Antibody design against phosphoribosyl-ATP pyrophosphatase

An aspartate, set beside a lysine in a loop between helices, is the landmark of this site on phosphoribosyl-ATP pyrophosphatase from a gammaproteobacterium. The binder is an antibody Fv, numbered sequentially along each chain. All structures and binding effects described here are computed, and none has been measured.

Target sequence: MSKNNNQFLYKLEDIINERLAEGSDKSYTYQLMQDGINQVAKKVIEESSEFAIASIQKSNDKKDIVWEAADLMYHFLILLNASGVTLNEVSEELENRNEK

Starting antibody: VH: QVQLQQSDAELVKPGASVKISCKASGYTLTDYHMHWAKQKPEQGLEWIGYIDPEDGDTKYNEKFKGKATLTADKSSSTAYMQLNSLTSEDSAVYFCKRSFGRHWGQGTTLTVSS VL: DIQMTQSPASLSVSVGETVTITCRASENVYNFLAWYQQKQGKSPQLLVYAVSKLADGVPSRFSGSGSGTQYSLKINSLQSEDFGSYYCQHNYNFAITFGGGTRLEIK

A model of the two together, with the target as the first chain:
Amino acid sequence: MSKNNNQFLYKLEDIINERLAEGSDKSYTYQLMQDGINQVAKKVIEESSEFAIASIQKSNDKKDIVWEAADLMYHFLILLNASGVTLNEVSEELENRNEK
Amino acid sequence: QVQLQQSDAELVKPGASVKISCKASGYTLTDYHMHWAKQKPEQGLEWIGYIDPEDGDTKYNEKFKGKATLTADKSSSTAYMQLNSLTSEDSAVYFCKRSFGRHWGQGTTLTVSS
Amino acid sequence: DIQMTQSPASLSVSVGETVTITCRASENVYNFLAWYQQKQGKSPQLLVYAVSKLADGVPSRFSGSGSGTQYSLKINSLQSEDFGSYYCQHNYNFAITFGGGTRLEIK
Repeated sequence: MSKNNNQFLYKLEDIINERLAEGSDKSYTYQLMQDGINQVAKKVIEESSEFAIASIQKSNDKKDIVWEAADLMYHFLILLNASGVTLNEVSEELENRNEK
Repeated sequence: QVQLQQSDAELVKPGASVKISCKASGYTLTDYHMHWAKQKPEQGLEWIGYIDPEDGDTKYNEKFKGKATLTADKSSSTAYMQLNSLTSEDSAVYFCKRSFGRHWGQGTTLTVSS
Repeated sequence: DIQMTQSPASLSVSVGETVTITCRASENVYNFLAWYQQKQGKSPQLLVYAVSKLADGVPSRFSGSGSGTQYSLKINSLQSEDFGSYYCQHNYNFAITFGGGTRLEIK
């Protein structure tokens, strides 16, 4: 399997959409979204802080940093969804910046 | 293979009560809320409410509070809806539905006739 | 609770035409918006979820769009099997509300 699989984030975006549309209405993702966009945004702030703290501590192994980064990425995708923004739109903006 | 099998059509008199069943197969009943909807002839769909079969928690559309009572039996994998004090306005097809998305029961026709 | 206003209530159109059905929510429903097709005597069938995602097996002539309180289902180049009733539905805030429906008939 490829270790450089950038396309999984697009698959994860689709998985989040499926969970919100056809998955259990008891799931974490569904319930977080139902709590409202302010709560989703709060989680993103919390996970950003945890990732940043994990990255600067000399005692953490790489696995802990990867764990917190993954939590952040997941909640970032949930917040994009709650905002009506696709990951492709974000990627196109970054690509435009890089192309001058 | 997810299937929601509803009980047969009912013909009842005004003032009576009826209990419609929805037997779930192909998944674990308690993993999802069970929703119910009403559709009168020539009219659209109305959401009635849901039950969490795990603990019996319910939420009702305000319009149906007092009219409908939702229950579930984990051991038989069956959800129930009881409709009370029936009038001709209750004549409709009633559907059960697993959470959101594609899984609906086949519908149960209720006819309330004097 | 959030109200869904669907329009038009009915349309009489010919095969090959393009139609647009709209749904207005009384509040923002974000991505919790679906569209269903219902044939007479049958259960509703999911067409679109999360505003714009087609359910498996749904032809690409169907498309959903919208955000906030305004949503649309568009059917390009109508086929004979597309006639029937269409409903929008939200499932935001642990509740479901359906639009009033649109009956699509052959002219």

At the start, the heavy chain holds the target's loop around Asp25 and Lys26, while the light chain lies against the flanking helices, including target Tyr30 and Gln34. Each design is compared with the reference, the best design so far, which is initially the starting antibody.

Mutating heavy-chain aspartate 57 to valine, light-chain asparagine 91 to serine and light-chain tyrosine 92 to glycine lowers predicted affinity. In the reference, Asp57 has no steady contact, the Asn91 backbone hydrogen bonds to target Tyr30 and Gln34, and Tyr92 only grazes the target. The design yields no reliable pose, and the three effects cannot be separated.

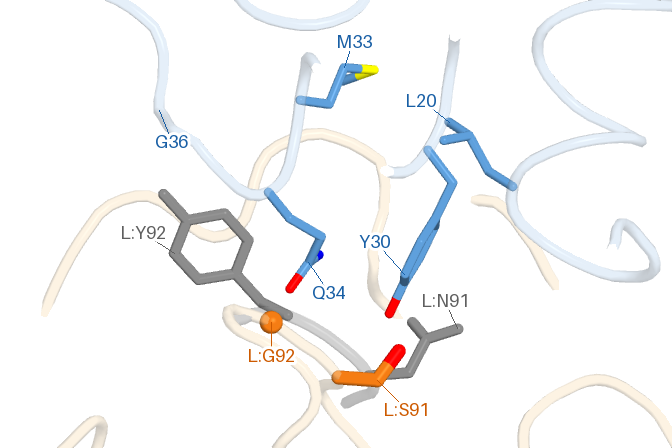
Light-chain asparagine 91 to serine and tyrosine 92 to glycine near target Tyr30, Met33, Gln34 and Gly36, with old side chains gray, new ones orange and target residues blue. In every panel, a dashed line is a polar contact in that particular model; a bond that most other predictions lack is treated as absent in the text.

Light-chain asparagine 93 to lysine is expected to hurt. Asn93 bonds to target Gln34 through its backbone, which lysine could in principle also do, yet the complex is no longer modelled with confidence.

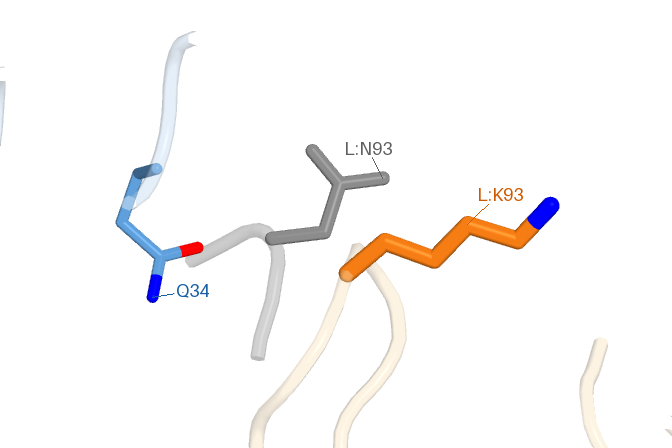
Light-chain asparagine 93 to lysine, laid onto the reference pose beside target Gln34.

With light-chain asparagine 93 to aspartate, predicted affinity falls. Aspartate keeps the shape of asparagine but adds a negative charge, and no dependable pose shows whether the bond to target Gln34 survives.

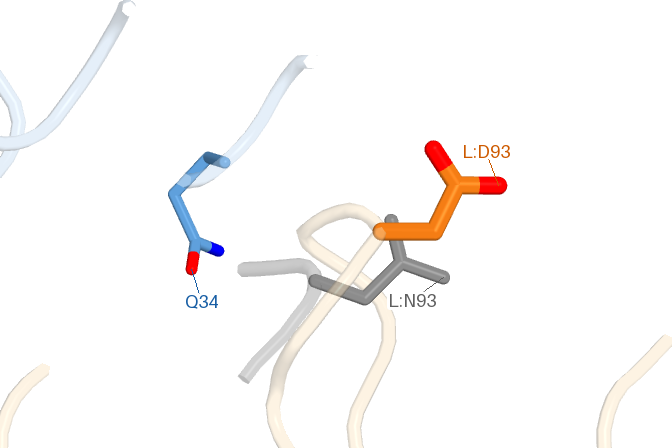
Light-chain asparagine 93 to aspartate beside target Gln34.

Light-chain asparagine 93 to serine ranks lower, also with an uncertain pose. Serine is small and neutral, so charge alone cannot account for the losses here, and the backbone contact with target Gln34 does not explain them.

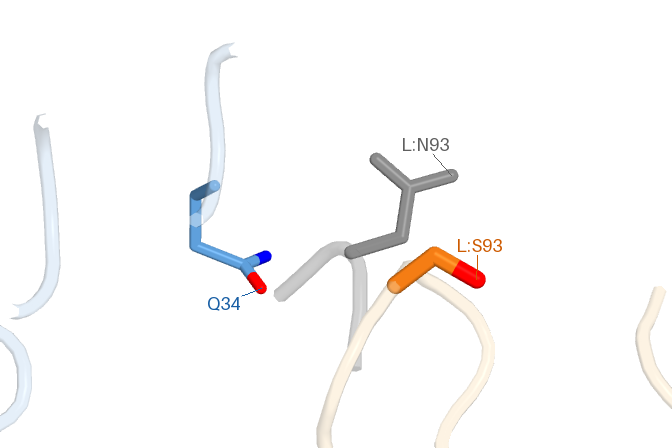
Light-chain asparagine 93 to serine beside target Gln34.

Heavy-chain serine 99 to histidine raises predicted affinity, and this design becomes the reference. Serine hydrogen bonds to target Asp25 and rests against it. Histidine gives up that bond but packs against both Asp25 and target Tyr30, and hydrogen bonds to the tyrosine. A polar ring that bridges loop and helix seems to outweigh the losses, which include the bond from heavy-chain His35 to Asp25.

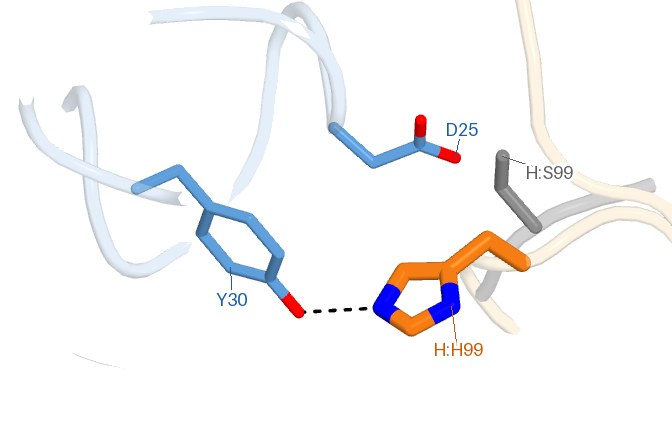
Heavy-chain serine 99 to histidine with target Asp25 and Tyr30, the old binder laid onto the new pose.

Light-chain asparagine 91 to aspartate is predicted to be advantageous and is carried forward. Both residues make the same backbone hydrogen bond to target Gln34. Nearby, light-chain Tyr92 settles against target Gly36, while light-chain Phe32 leaves target Leu20. A small repositioning may be responsible, but the contacts reveal no direct role for the new charge.

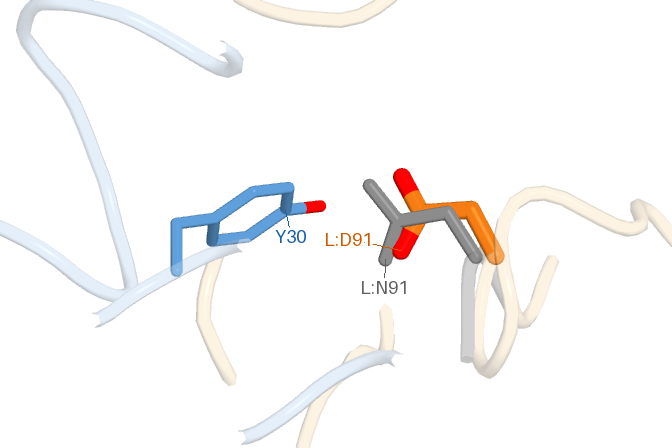
Light-chain asparagine 91 to aspartate near target Tyr30.

Predicted affinity increases with heavy-chain phenylalanine 100 to arginine, which joins the reference. Phenylalanine packs along target Ala21 to Asp25 and against Tyr30. Arginine keeps much of that packing and adds hydrogen bonds to the backbone of target Arg19, Leu20, Glu22, Gly23 and Ser24. Where a helix ends, its carbonyl oxygens lack partners, and arginine's positive, donor-rich tip probably satisfies them as phenylalanine cannot.

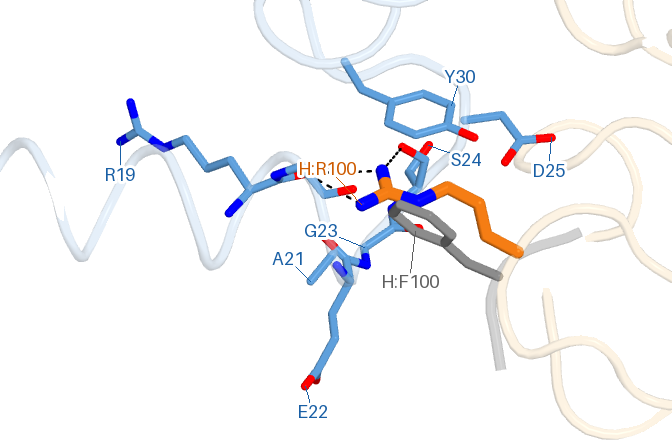
Heavy-chain phenylalanine 100 to arginine with target Arg19 through Asp25 and Tyr30.

Light-chain tyrosine 30 to lysine is predicted to be severely damaging. The tyrosine lies on target Ile37 and Ala82, and the lysine design has no trustworthy pose. A flexible, charged side chain is probably a poor cover for this nonpolar patch.

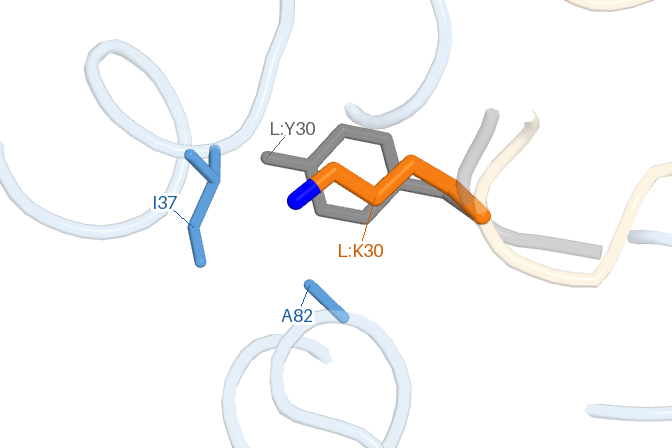
Light-chain tyrosine 30 to lysine near target Ile37 and Ala82.

Combining the light-chain mutations tyrosine 30 to phenylalanine, lysine 53 to arginine and asparagine 93 to leucine gives a design that ranks higher, and all three enter the reference. Phe30 still covers target Ile37 and Ala82, and Leu93 keeps the backbone bond to target Gln34. Arg53 touches target Ala21, as lysine does, and adds salt bridges to target Glu18 and Glu22. Those bridges are a plausible source of the gain, but no design isolates any of the three mutations.

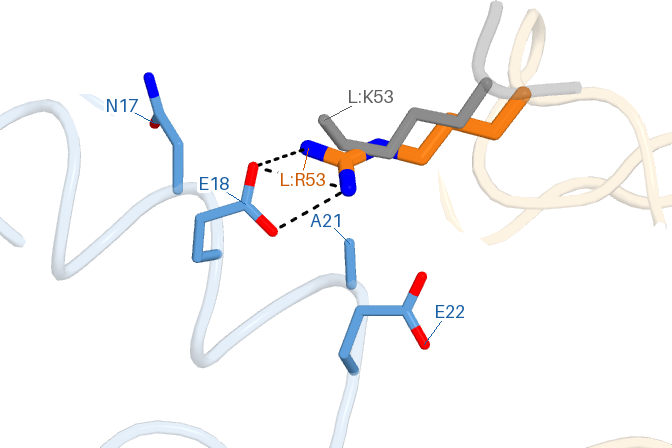
Light-chain lysine 53 to arginine with target Asn17, Glu18, Ala21 and Glu22.

Predicted affinity falls sharply with light-chain tyrosine 92 to isoleucine. In the reference, this tyrosine packs against target Gly36 and hydrogen bonds to the backbone of target Ile37. Isoleucine has neither a flat ring to lay over glycine nor a hydroxyl, which may be why no reliable pose emerges.

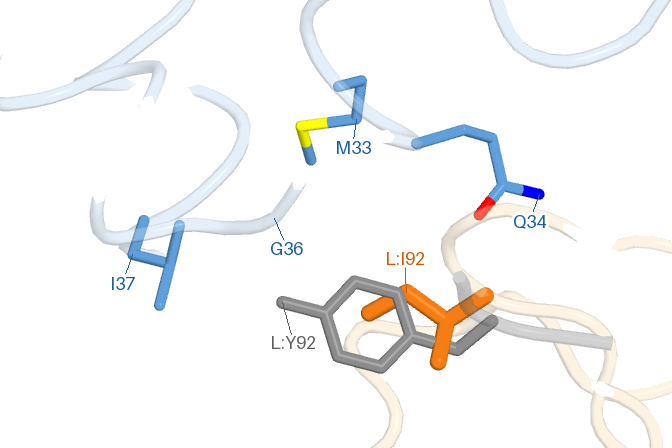
Light-chain tyrosine 92 to isoleucine, laid onto the reference pose near target Met33, Gln34, Gly36 and Ile37.

Heavy-chain aspartate 31 to asparagine ranks lower. The backbone bond to target Asp25 remains, and packing on target Ser24 gives way to a backbone hydrogen bond. Elsewhere, heavy-chain Arg100 loses its packing on Asp25, and light-chain Arg53 its salt bridge to target Glu22. The cost may lie in these indirect shifts.

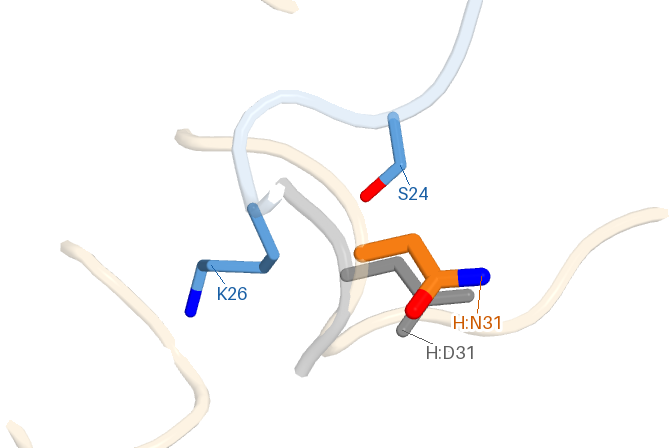
Heavy-chain aspartate 31 to asparagine near target Ser24 and Lys26.

Heavy-chain aspartate 52 to serine is expected to hurt badly. The aspartate forms a salt bridge with target Lys26, which a neutral serine cannot replace, and the pose becomes uncertain. Heavy-chain Glu54 pairs with the same lysine but apparently is not enough alone.

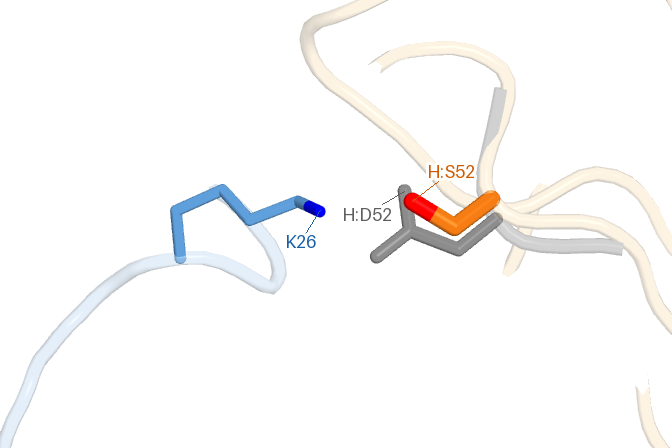
Heavy-chain aspartate 52 to serine, laid onto the reference pose beside target Lys26.

With heavy-chain histidine 99 to phenylalanine, predicted affinity decreases steeply. The new ring still packs against target Asp25 and Tyr30, but the hydrogen bond to Tyr30 is gone, and heavy-chain Asp31 and Tyr32 lose contacts with Asp25. Filling this space seems insufficient without a polar group.

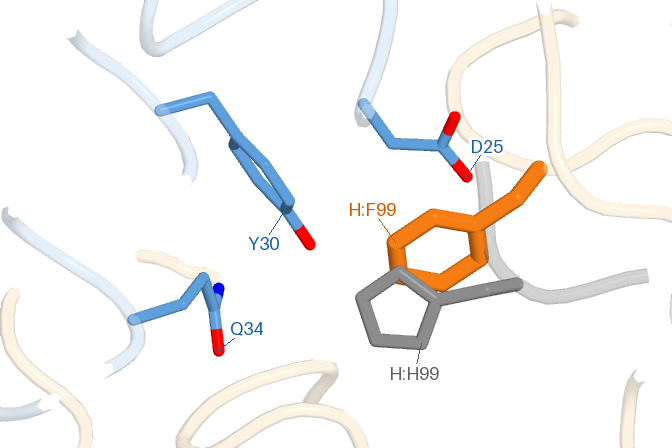
Heavy-chain histidine 99 to phenylalanine with target Asp25, Tyr30 and Gln34.

Light-chain tyrosine 92 to leucine ranks far lower and leaves the pose unresolved. Leucine branches differently from isoleucine but fares as poorly, suggesting that hydrophobic bulk cannot replace tyrosine's packing on target Gly36 and its bond to the target Ile37 backbone.

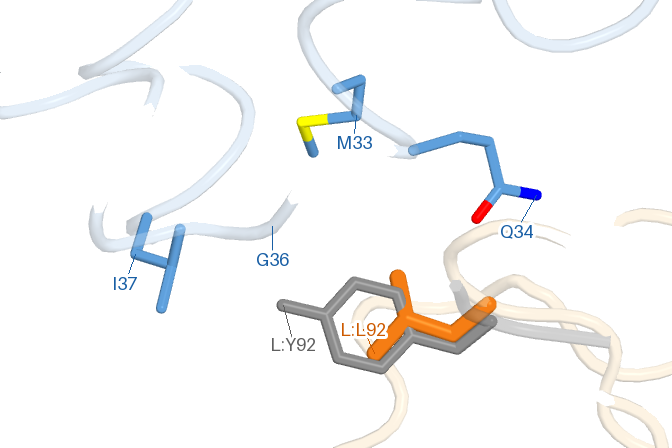
Light-chain tyrosine 92 to leucine, laid onto the reference pose near target Met33, Gln34, Gly36 and Ile37.

Light-chain tyrosine 49 to asparagine is predicted to be damaging. This framework tyrosine both packs against target Glu22 and hydrogen bonds to it. The shorter asparagine bonds to the backbone of target Ala21 instead, and light-chain Arg53 loses its salt bridge to Glu22. Tyrosine may help hold the glutamate in position for the arginine.

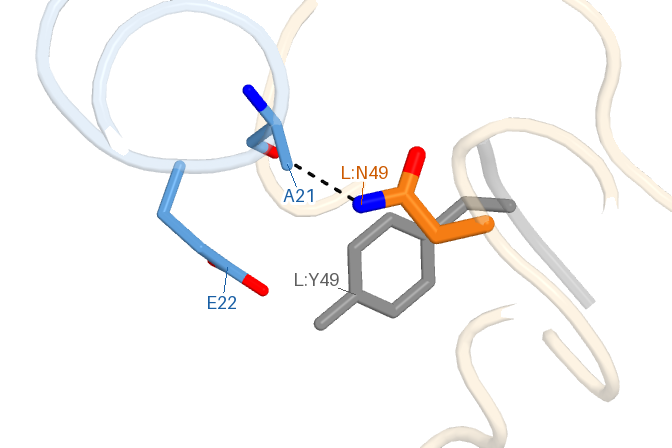
Light-chain tyrosine 49 to asparagine with target Ala21 and Glu22.

Heavy-chain histidine 99 to glycine brings a large fall in predicted affinity. Glycine hardly reaches target Asp25 and loses target Tyr30 altogether. Taken with serine and phenylalanine, this suggests the position needs both the bulk of a ring and a hydrogen bond to Tyr30.

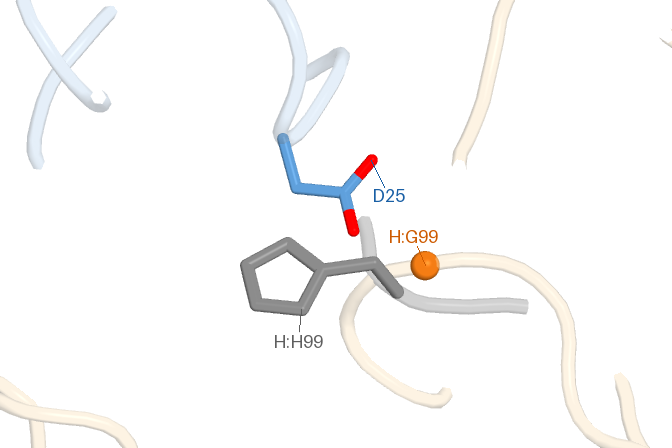
Heavy-chain histidine 99 to glycine near target Asp25, the old binder laid onto the new pose.

The heavy-chain mutations tyrosine 32 to methionine, aspartate 52 to tryptophan and glutamate 54 to tyrosine together rank much lower. They replace a ring that lies along target Gly23, Ser24 and Asp25, and both acids that pair with target Lys26. No credible pose results. The lost charges are a likely factor, given the serine result at position 52, though the blame cannot be apportioned.

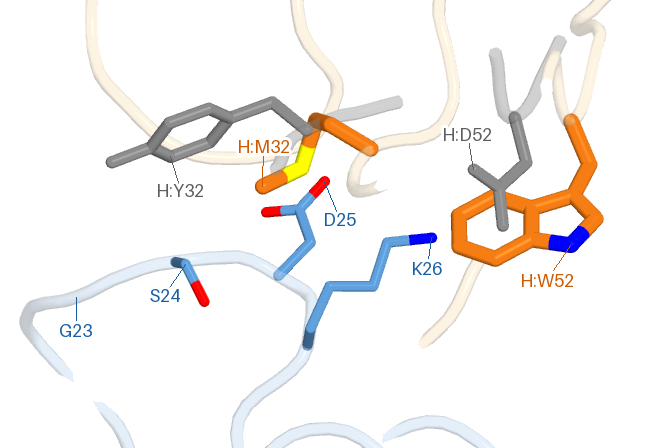
Heavy-chain tyrosine 32 to methionine and aspartate 52 to tryptophan, laid onto the reference pose near target Gly23 through Lys26.

Predicted affinity decreases with light-chain phenylalanine 30 to tryptophan. The larger ring keeps the packing on target Ile37 and Ala82 and also reaches target Met33. The contacts do not explain the decline, but touching more of the target is no benefit here.

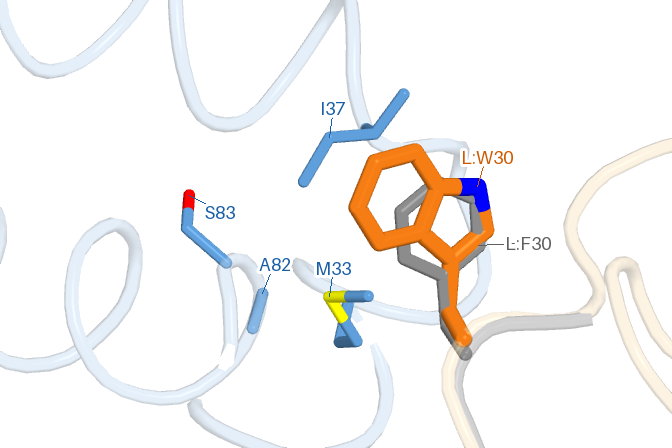
Light-chain phenylalanine 30 to tryptophan with target Met33, Ile37, Ala82 and Ser83.

The best design overall carries heavy-chain His99 and Arg100 with light-chain Phe30, Arg53, Asp91 and Leu93. It ranks far above the starting antibody, and its interface is predicted with confidence.

Final antibody: VH: QVQLQQSDAELVKPGASVKISCKASGYTLTDYHMHWAKQKPEQGLEWIGYIDPEDGDTKYNEKFKGKATLTADKSSSTAYMQLNSLTSEDSAVYFCKRHRGRHWGQGTTLTVSS VL: DIQMTQSPASLSVSVGETVTITCRASENVFNFLAWYQQKQGKSPQLLVYAVSRLADGVPSRFSGSGSGTQYSLKINSLQSEDFGSYYCQHDYLFAITFGGGTRLEIK

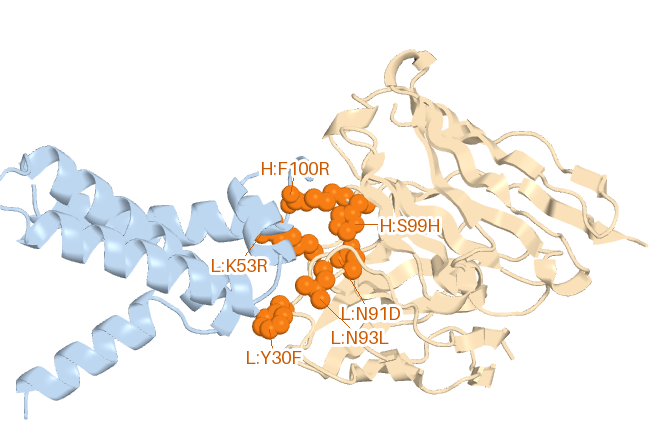
The whole final complex, with the target pale blue, the binder pale orange and side chains that differ from the start as orange spheres.

Around the target's loop, the predictions favor precise polar partners from the heavy chain. These are histidine at 99 to bridge target Asp25 and Tyr30, arginine at 100 for the backbone at the helix end, and acids at 52 and 54 for target Lys26. Aspartate is preferred to asparagine at 31, while Tyr32 and His33, neither tested alone, also contact Asp25.

On the light chain, they favor phenylalanine or tyrosine at 30 over target Ile37 and Ala82, tyrosine at 92 against target Gly36, and tyrosine at 49 beside target Glu22. Asp91, Leu93 and Phe94 hold target Gln34 through their backbones, and Arg53 pairs with target Glu18 and Glu22, although Arg53 and Leu93 are supported only in combination with Phe30.

The predictions argue against removing the acid at heavy-chain 52 or putting phenylalanine or glycine at heavy-chain 99. On the light chain, they disfavor lysine or tryptophan at 30, asparagine at 49, isoleucine or leucine at 92, and lysine, aspartate or serine at 93.